The target is a DUF429 domain-containing protein.

Target sequence: MKVVGIDLAGVEARETGFCVLDEKLNVKTSLLYKDEEIVREIEKIKPDAISIDAPLALPKGRPGLSAKYKKYPHLRKCDKELIRMGIKFFPITIGPMRKLTLRGIRLRKVLEKKGFKVIESFPGSIQDILKMPRKQRGLEKLRKALIKYGVKGDVKKRSITDHELDAITSALVGKMYLEGNYLAIGDPEEILMILPKA

The starting design, an 85-residue minibinder: MIEINGSKYSIEELKEDIVSIIEEEEEDLIAELKKSKNSGKPSKKAIKRIKPFLQFVGMLLNILIKGAKSESDEEFEEFFENFLD

Predicted complex (target, then binder):
Amino acid sequence: MKVVGIDLAGVEARETGFCVLDEKLNVKTSLLYKDEEIVREIEKIKPDAISIDAPLALPKGRPGLSAKYKKYPHLRKCDKELIRMGIKFFPITIGPMRKLTLRGIRLRKVLEKKGFKVIESFPGSIQDILKMPRKQRGLEKLRKALIKYGVKGDVKKRSITDHELDAITSALVGKMYLEGNYLAIGDPEEILMILPKA
Amino acid sequence: MIEINGSKYSIEELKEDIVSIIEEEEEDLIAELKKSKNSGKPSKKAIKRIKPFLQFVGMLLNILIKGAKSESDEEFEEFFENFLD
């Protein structure tokens, strides 16, 4: 079993975290940039699932993200379920999220057309699984928590970036998805968001 | 103008979207509160949604305030990255 986790950047000019995770929690991580590069690496790996920490669908009934669509729905059913659970998130239609959301949707379509299983993951409760104290967002603290959890390989390199560590957390959600240890929220006709479950 | 994840936007655009998002969820909540079965009182389920809704509004207002006060894209981006704490 292999899973790819992706901490997707909003544009190709910025670093995207990329993680390959196996059944024994060995990881290889890298920074990738272009969508073509990401797709090529995935084709080499042939993962059983691809877990992307980015919006992969628009709210039902919304045609796009340009300014002419500002009266259309902003919240997907999964977003509304996050609200009701008291979980913080950035709404997918606001300015900071627009390019990321568009990129995520395009990347998902390309990967699904090639036959890959793609999930939208929300590692928001990963802190509970990693047994991290609240407000411990330091790069070194996350790295140590992943090692304590049992992650091996590139997680140990001292040059590892926050983007790569976030890609590892996305890959863990993908592994938990394949094992049946997850919560799915939202509307399957819109998108199911996958949350980790202990 | 602020740039996060390669997106440029105005504070007025952010404000308009945030107001629309609040109205969208408020409409759902009001509809749920109006569902009374026997007594004209909202259900416990509907009442339990009020606190999460107010927390969500507070979250959106913090995003707007930080966007308006940030002196650099890097400052707002750091807030964005620490948002989920």

The site centres on a largely hydrophobic stretch of the target, Phe89 to Met97, flanked by its His74, Leu75 and Ile83 and rimmed by its basic Arg14, Lys70, Lys80, Arg84 and Arg98. The binder meets it with three helices and two strands. Every structure and binding effect here is a computational prediction, not a measurement.

Each step modifies the template, meaning the best design so far. Residues belong to the binder unless marked as the target's.

## Step 1: positions 5, 17, 52 and 59

The predicted effect of changing asparagine 5 to histidine, aspartate 17 to serine, proline 52 to glutamine and methionine 59 to lysine is negative. In helix 1, Ser17 reduces a salt bridge with target Arg98 to a hydrogen bond and leaves target His74. His5 loses the bond to target Pro96, and Lys59 leaves target Phe89. Together these losses may outweigh Gln52's new bond to the backbone of target Arg84.

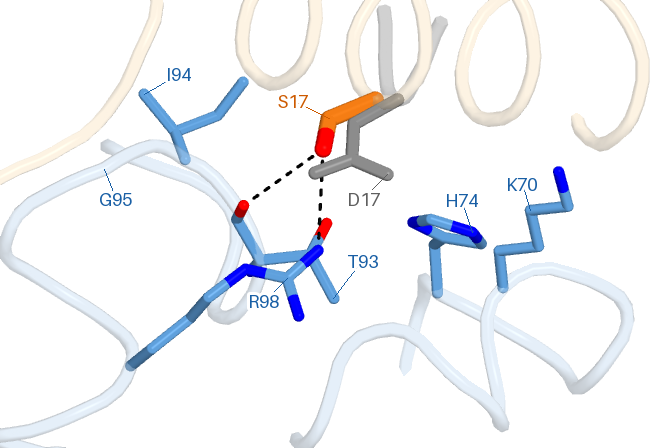
Aspartate 17 (gray) to serine (orange), with target residues including His74 and Arg98 in blue. Only one of the repeated predictions is pictured each time, with dashes for its possible hydrogen bonds; the text goes by what most predictions agree on, which may be fewer bonds.

## Step 2: positions 14, 25, 56 and 83

With leucine 14 to lysine, glutamate 25 to isoleucine, phenylalanine 56 to tyrosine and phenylalanine 83 to methionine, the computed verdict is impaired binding. Lys14 abandons target Ile94, Ile25 cannot pair with target Arg84, and Met83 loses target Phe90. Tyr56 adds a hydrogen bond to the backbone of target Phe89, but the binder shifts and residues 4 to 6 lose contacts. Poorer hydrophobic coverage is a plausible cause.

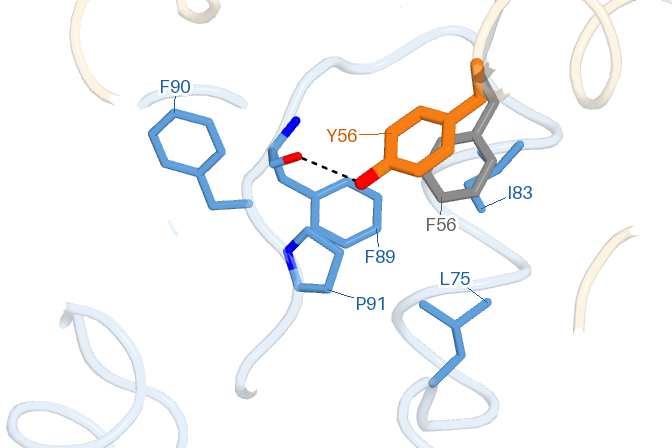
Phenylalanine 56 to tyrosine, with target Ile83, Phe89 and Pro91.

## Step 3: position 84

Leucine 84 to serine is predicted to preserve the template's affinity. This tail leucine rests against target Lys88 and Phe89, whereas serine finds no lasting partner. The salt bridge from Glu25 to target Arg84 also disappears, so neither interaction seems essential.

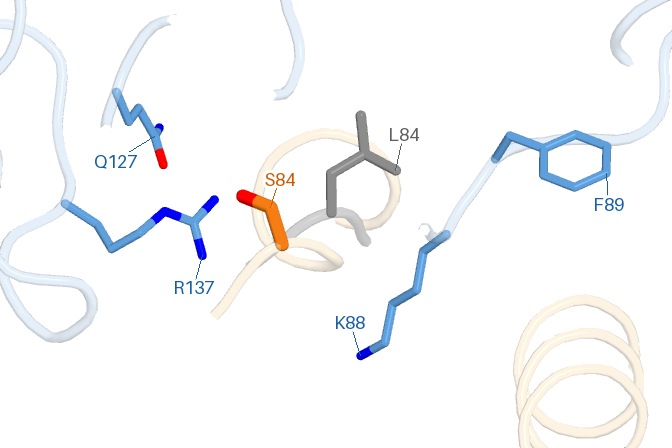
Leucine 84 to serine, with target Lys88 and Phe89.

## Step 4: positions 20, 21, 49 and 85

Serine 20 to leucine, isoleucine 21 to tyrosine, arginine 49 to aspartate and aspartate 85 to tyrosine make modelled binding weaker. Leu20 trades target His74 for target Lys70, Tyr21 extends to target Ile94, and Tyr85 only grazes the target. Asp49 removes both a like-charge pairing and packing with target Arg84. Asp17 also leaves target His74, perhaps because its bulkier neighbours disturb the seating of helix 1.

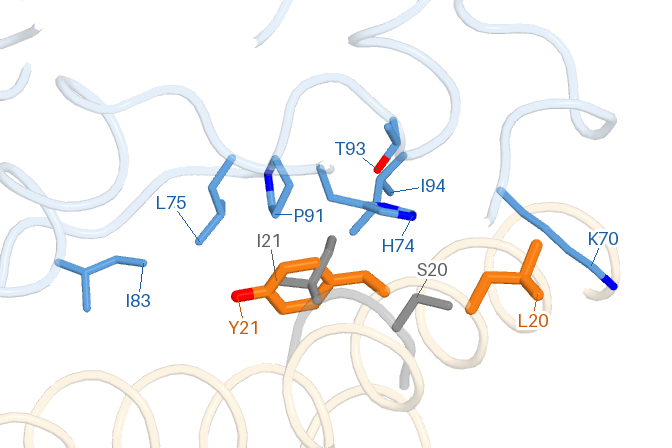
Isoleucine 21 to tyrosine and serine 20 to leucine, with target Lys70, His74 and Ile94.

## Step 5: position 56

Phenylalanine 56 to methionine is expected to come out behind the template. From helix 2, the ring spans target Ile83 and Phe89, while methionine holds only the former. Ser20 and Glu24 also lose packing against target His74. A flexible chain apparently cannot replace a broad, rigid aromatic face here.

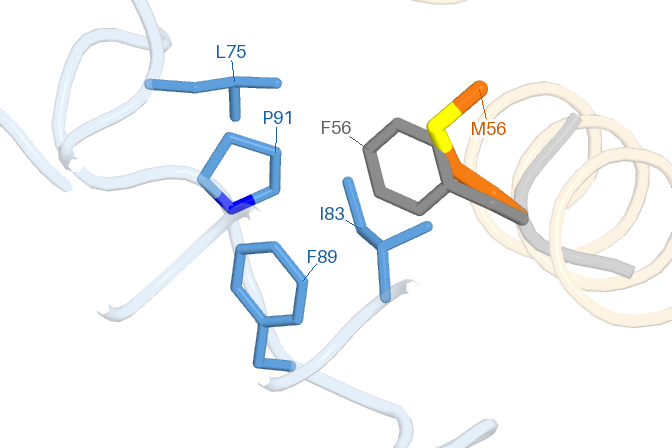
Phenylalanine 56 to methionine, with target Leu75, Ile83, Phe89 and Pro91.

## Step 6: positions 25, 59, 77 and 80

With glutamate 25 to phenylalanine, methionine 59 to leucine, glutamate 77 to glutamine and phenylalanine 80 to tryptophan, the modelled interface is likely worse than the template's. Salt bridges to target Arg84 and Arg14 vanish, and Leu59 loses target Phe89. In a shifted pose, Trp80 of helix 3 leaves the target's Phe90 and Met97 for its Ile94 and Gly95. The larger ring may fit poorly, though its effect is not isolated.

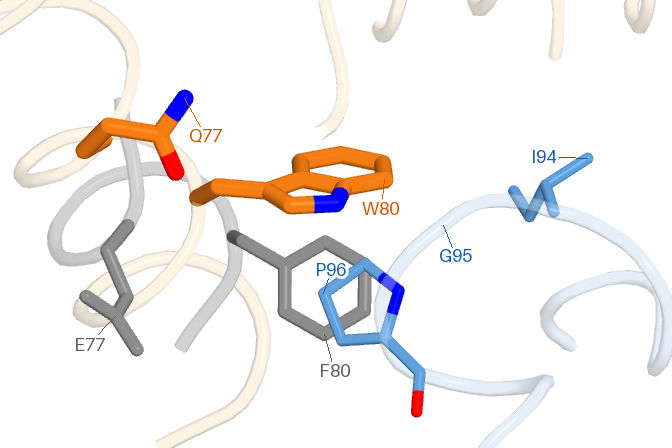
Phenylalanine 80 to tryptophan and glutamate 77 to glutamine, with target Ile94, Gly95 and Pro96, the old binder superposed on the new pose.

## Step 7: positions 5, 77, 80 and 81

The predicted effect of asparagine 5 to phenylalanine, glutamate 77 to glutamine, phenylalanine 80 to tyrosine and glutamate 81 to leucine is neutral. Phe5 lies against target Val11 and Pro96, Gln77 holds target Arg14 by a hydrogen bond instead of a salt bridge, and Tyr80 keeps the old ring's partners. Leu81 removes a negative charge near target Asp162. Gains and losses seem to cancel.

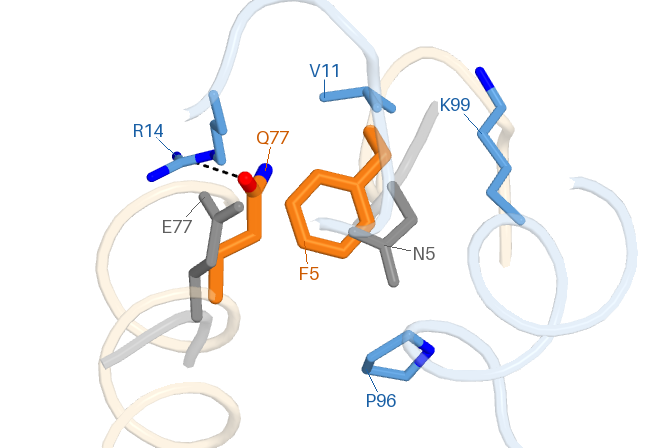
Asparagine 5 to phenylalanine and glutamate 77 to glutamine, with target Val11, Arg14 and Pro96, the old binder superposed on the new pose.

## Step 8: position 21

For isoleucine 21 to aspartate, the computed verdict is impairment. Isoleucine sits among target His74, Leu75 and Pro91. Aspartate gains hydrogen bonds to target His74 and Thr93 but loses the leucine. Those bonds probably fail to repay the cost of stripping water from a carboxylate in this partly hydrophobic niche.

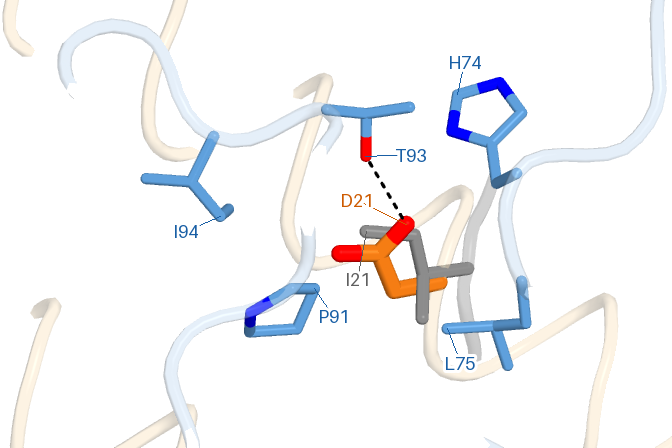
Isoleucine 21 to aspartate, with target His74, Leu75, Pro91 and Thr93.

## Step 9: positions 6, 20, 24 and 81

Glycine 6 to threonine, serine 20 to threonine, glutamate 24 to serine and glutamate 81 to glutamine are predicted to preserve affinity. Thr20 stays on target His74, but Thr6 loses the backbone bond to target Lys99, and the short Ser24 releases the target's Pro73 to Leu75 loop. The binder repositions, and new packing may compensate: Gln81 meets target Arg14, and Ile2 reaches target Leu58, Gly64 and Leu65.

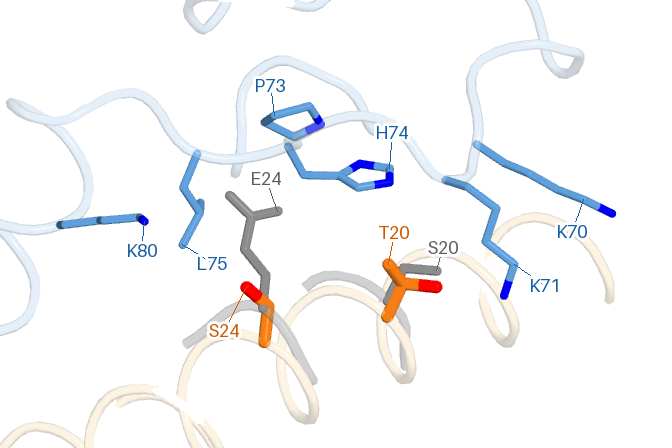
Glutamate 24 to serine and serine 20 to threonine, with target Pro73, His74 and Leu75.

## Step 10: positions 25, 52, 80 and 81

Glutamate 25 to proline, proline 52 to aspartate, phenylalanine 80 to tyrosine and glutamate 81 to arginine make predicted binding weaker. Positions 25 and 52 both lose target Arg84, the pose moves, and Tyr80 leaves target Phe90 and Met97. Tyrosine keeps those contacts in step 7, so the disturbance may begin elsewhere, perhaps with proline interrupting the backbone hydrogen bonding of helix 1.

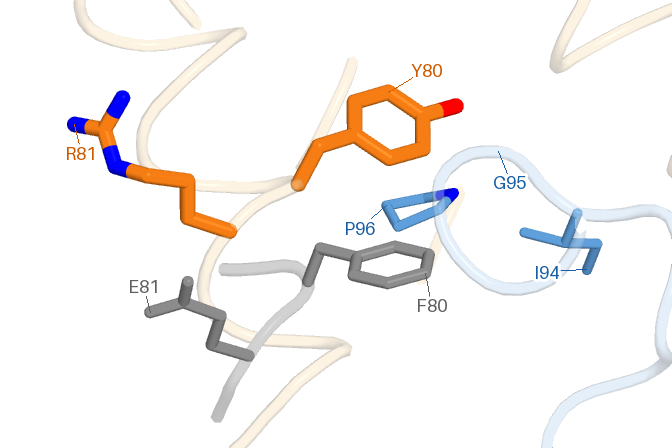
Phenylalanine 80 to tyrosine and glutamate 81 to arginine, with target Ile94, Gly95 and Pro96, the old binder superposed on the new pose.

## Step 11: position 81

Glutamate 81 to arginine alone is expected to finish level with the template. This helix 3 position exchanges one like-charged neighbour, target Asp162, for another, target Arg14, which may simply relocate the repulsion.

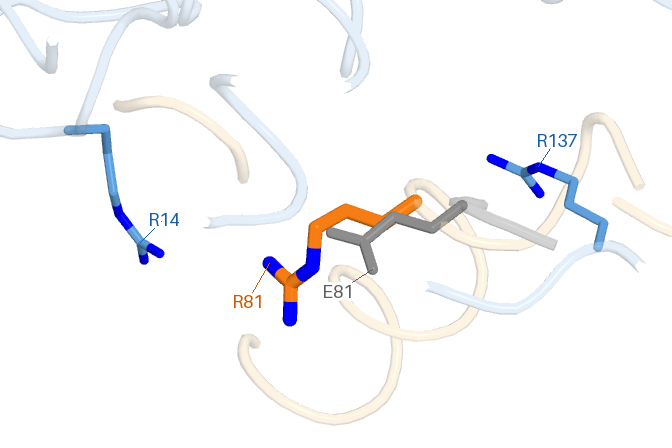
Glutamate 81 to arginine, with target Arg14 and Arg137.

## Step 12: positions 9, 20, 21 and 55

With tyrosine 9 to phenylalanine, serine 20 to tyrosine, isoleucine 21 to threonine and glutamine 55 to lysine, the modelled interface is likely better than the template's. Phe9 stays on target Gly95 and Pro96, while Tyr20 reaches beyond the target's His74 to its Lys70 and Lys71. Thr21 retains isoleucine's packing and hydrogen-bonds to target His74 without aspartate's charge. Where glutamine only brushes target Gly86, Lys55 bonds to its backbone and lies against target Lys88.

Adding contacts while keeping most existing packing may explain the gain, though no single substitution can claim it. This variant replaces the starting design as the template.

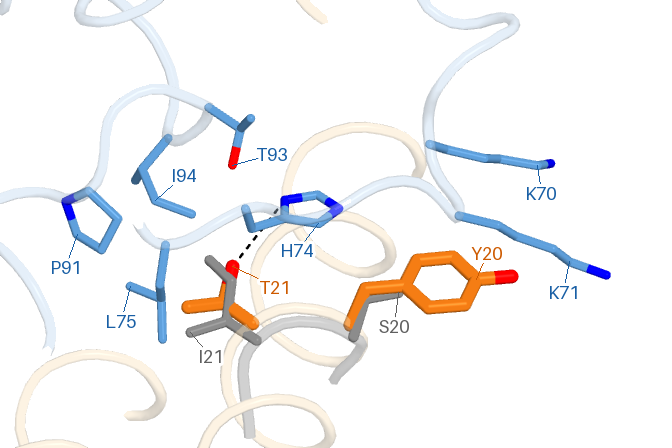
Isoleucine 21 to threonine and serine 20 to tyrosine, with target Lys70, Lys71, His74 and Leu75.

## Step 13: position 16

The computed effect of glutamate 16 to aspartate is neutral. The shorter acid still forms the salt bridge from helix 1 to target Lys70, whose flexible side chain presumably absorbs the difference. The template keeps glutamate.

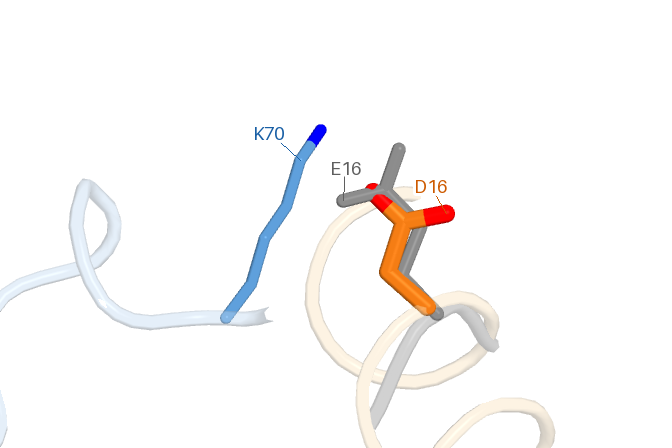
Glutamate 16 to aspartate, with target Lys70.

## Step 14: position 60

For leucine 60 to phenylalanine, the predicted verdict is no change. From helix 2, the ring keeps target Pro91 and adds target Ile94. However, Thr21 loses packing with target His74 and Glu77 its bridge to target Arg14, possibly offsetting the gain. Leucine stays.

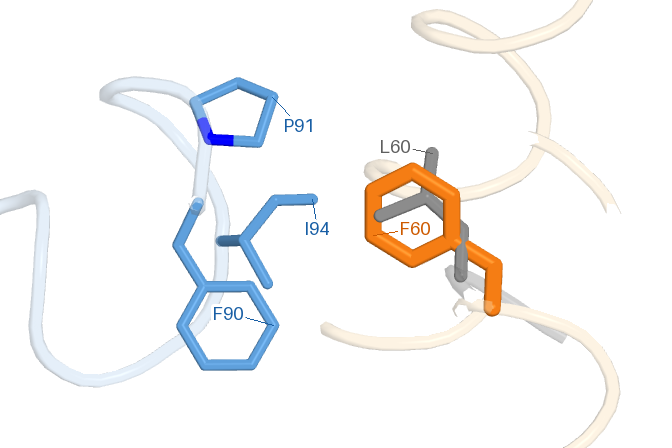
Leucine 60 to phenylalanine, with target Phe90, Pro91 and Ile94.

## Step 15: position 85

Aspartate 85 to asparagine is predicted to enhance affinity over the template, and is carried forward. Either terminal residue rests against target Gln136. Elsewhere, Phe56 gains target Leu75, and Asn5 trades target Arg14 for the backbones of target Gly10 and Pro96. A neutral amide may suit this spot better, but the local contacts do not explain why.

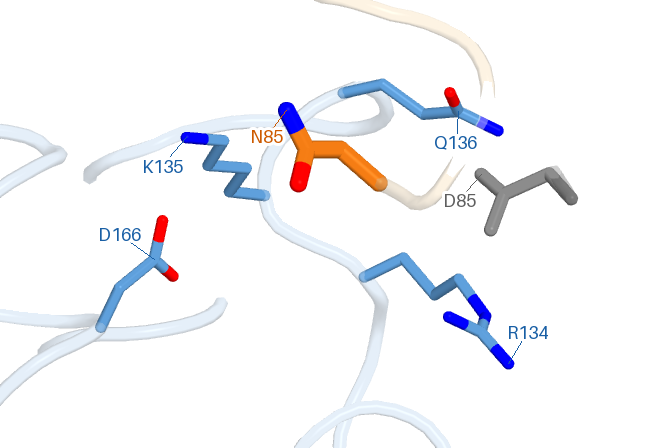
Aspartate 85 to asparagine, with target Lys135, Gln136 and Asp166, the old binder superposed on the new pose.

## Step 16: position 18

Isoleucine 18 to alanine makes modelled binding weaker. Both side chains merely skim target Ile94, so direct contact explains little. Asn5 loses its bonds to target Gly10 and Pro96 while regaining target Arg14, and Ser7 releases target Gly95. Isoleucine, which is retained, may support the binder's own fold from helix 1.

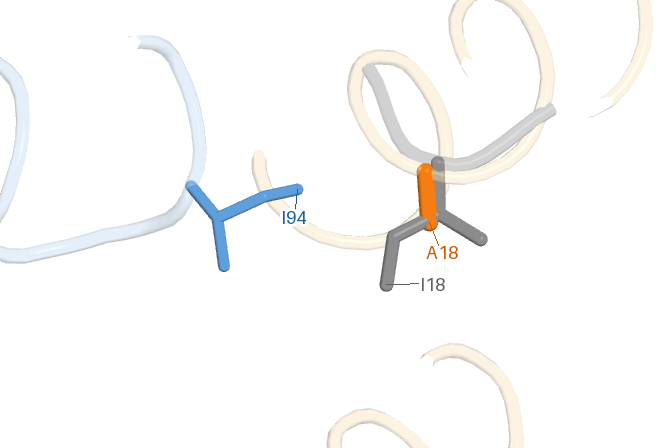
Isoleucine 18 to alanine, with target Ile94.

## Step 17: positions 13, 14, 16 and 52

Glutamate 13 to proline, leucine 14 to phenylalanine, glutamate 16 to arginine and proline 52 to valine are expected to fall far behind the template. The variant cannot be placed reliably on the target, so its contacts are unknown. In the template, Glu13 and Leu14 hardly reach the target, Glu16 pairs with target Lys70, and Pro52 meets target Arg84. Proline could distort helix 1 and arginine could repel that lysine, but both ideas are conjecture.

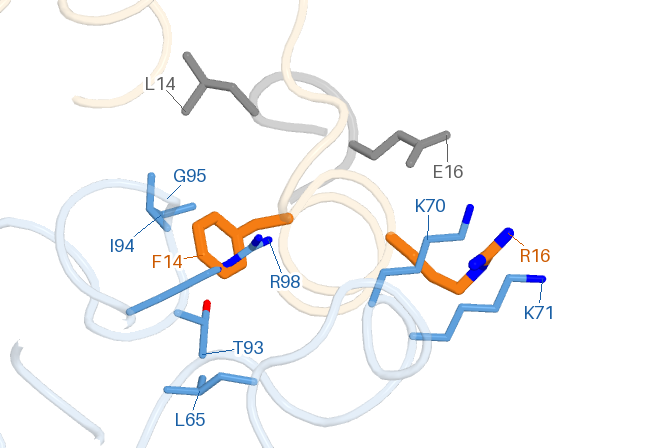
Glutamate 16 to arginine and leucine 14 to phenylalanine, with target Lys70, Ile94 and Arg98, the variant superposed on the earlier pose.

## The resulting design

The best design is the template from step 15, carrying Phe9, Tyr20, Thr21, Lys55 and Asn85. It is predicted to bind better than the start, with a confidently modelled interface.

Its sequence: MIEINGSKFSIEELKEDIVYTIEEEEEDLIAELKKSKNSGKPSKKAIKRIKPFLKFVGMLLNILIKGAKSESDEEFEEFFENFLN

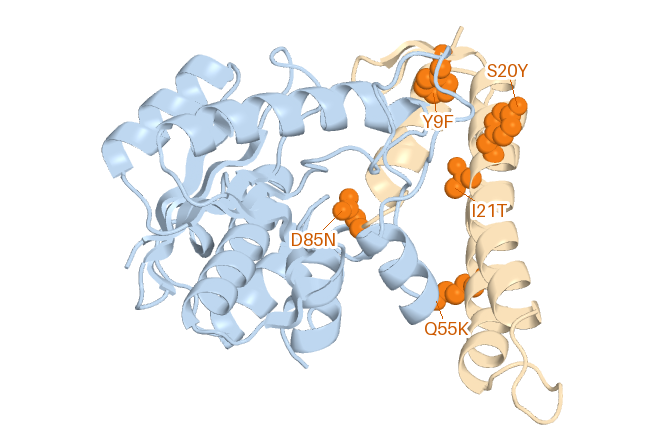
The final complex, with the target pale blue, the binder pale orange and side chains that differ from the start as orange spheres.

The predictions favor a hydrophobic centre: phenylalanine at 56 against target Ile83 and Phe89, with Phe9, Met59, Leu60, Ile63, Phe80 and Phe83 covering the target's Phe89 to Met97 stretch. Position 21 appears to suit a compact, uncharged, branched side chain, and position 18 prefers isoleucine to alanine. Tyr20, Thr21 and Lys55 are favored as a set with Phe9, while asparagine at 85 helps by itself.

Around that centre, acids at 16, 17, 24, 25, 28 and 77 complement the target's basic rim, although not every salt bridge is needed, and positions 81 and 84 tolerate change. The predictions argue against aspartate at 21 and methionine at 56 and, less certainly because the substitutions come in groups, against prolines in helix 1, a positive charge at 16, or removing rim acids and central packing together.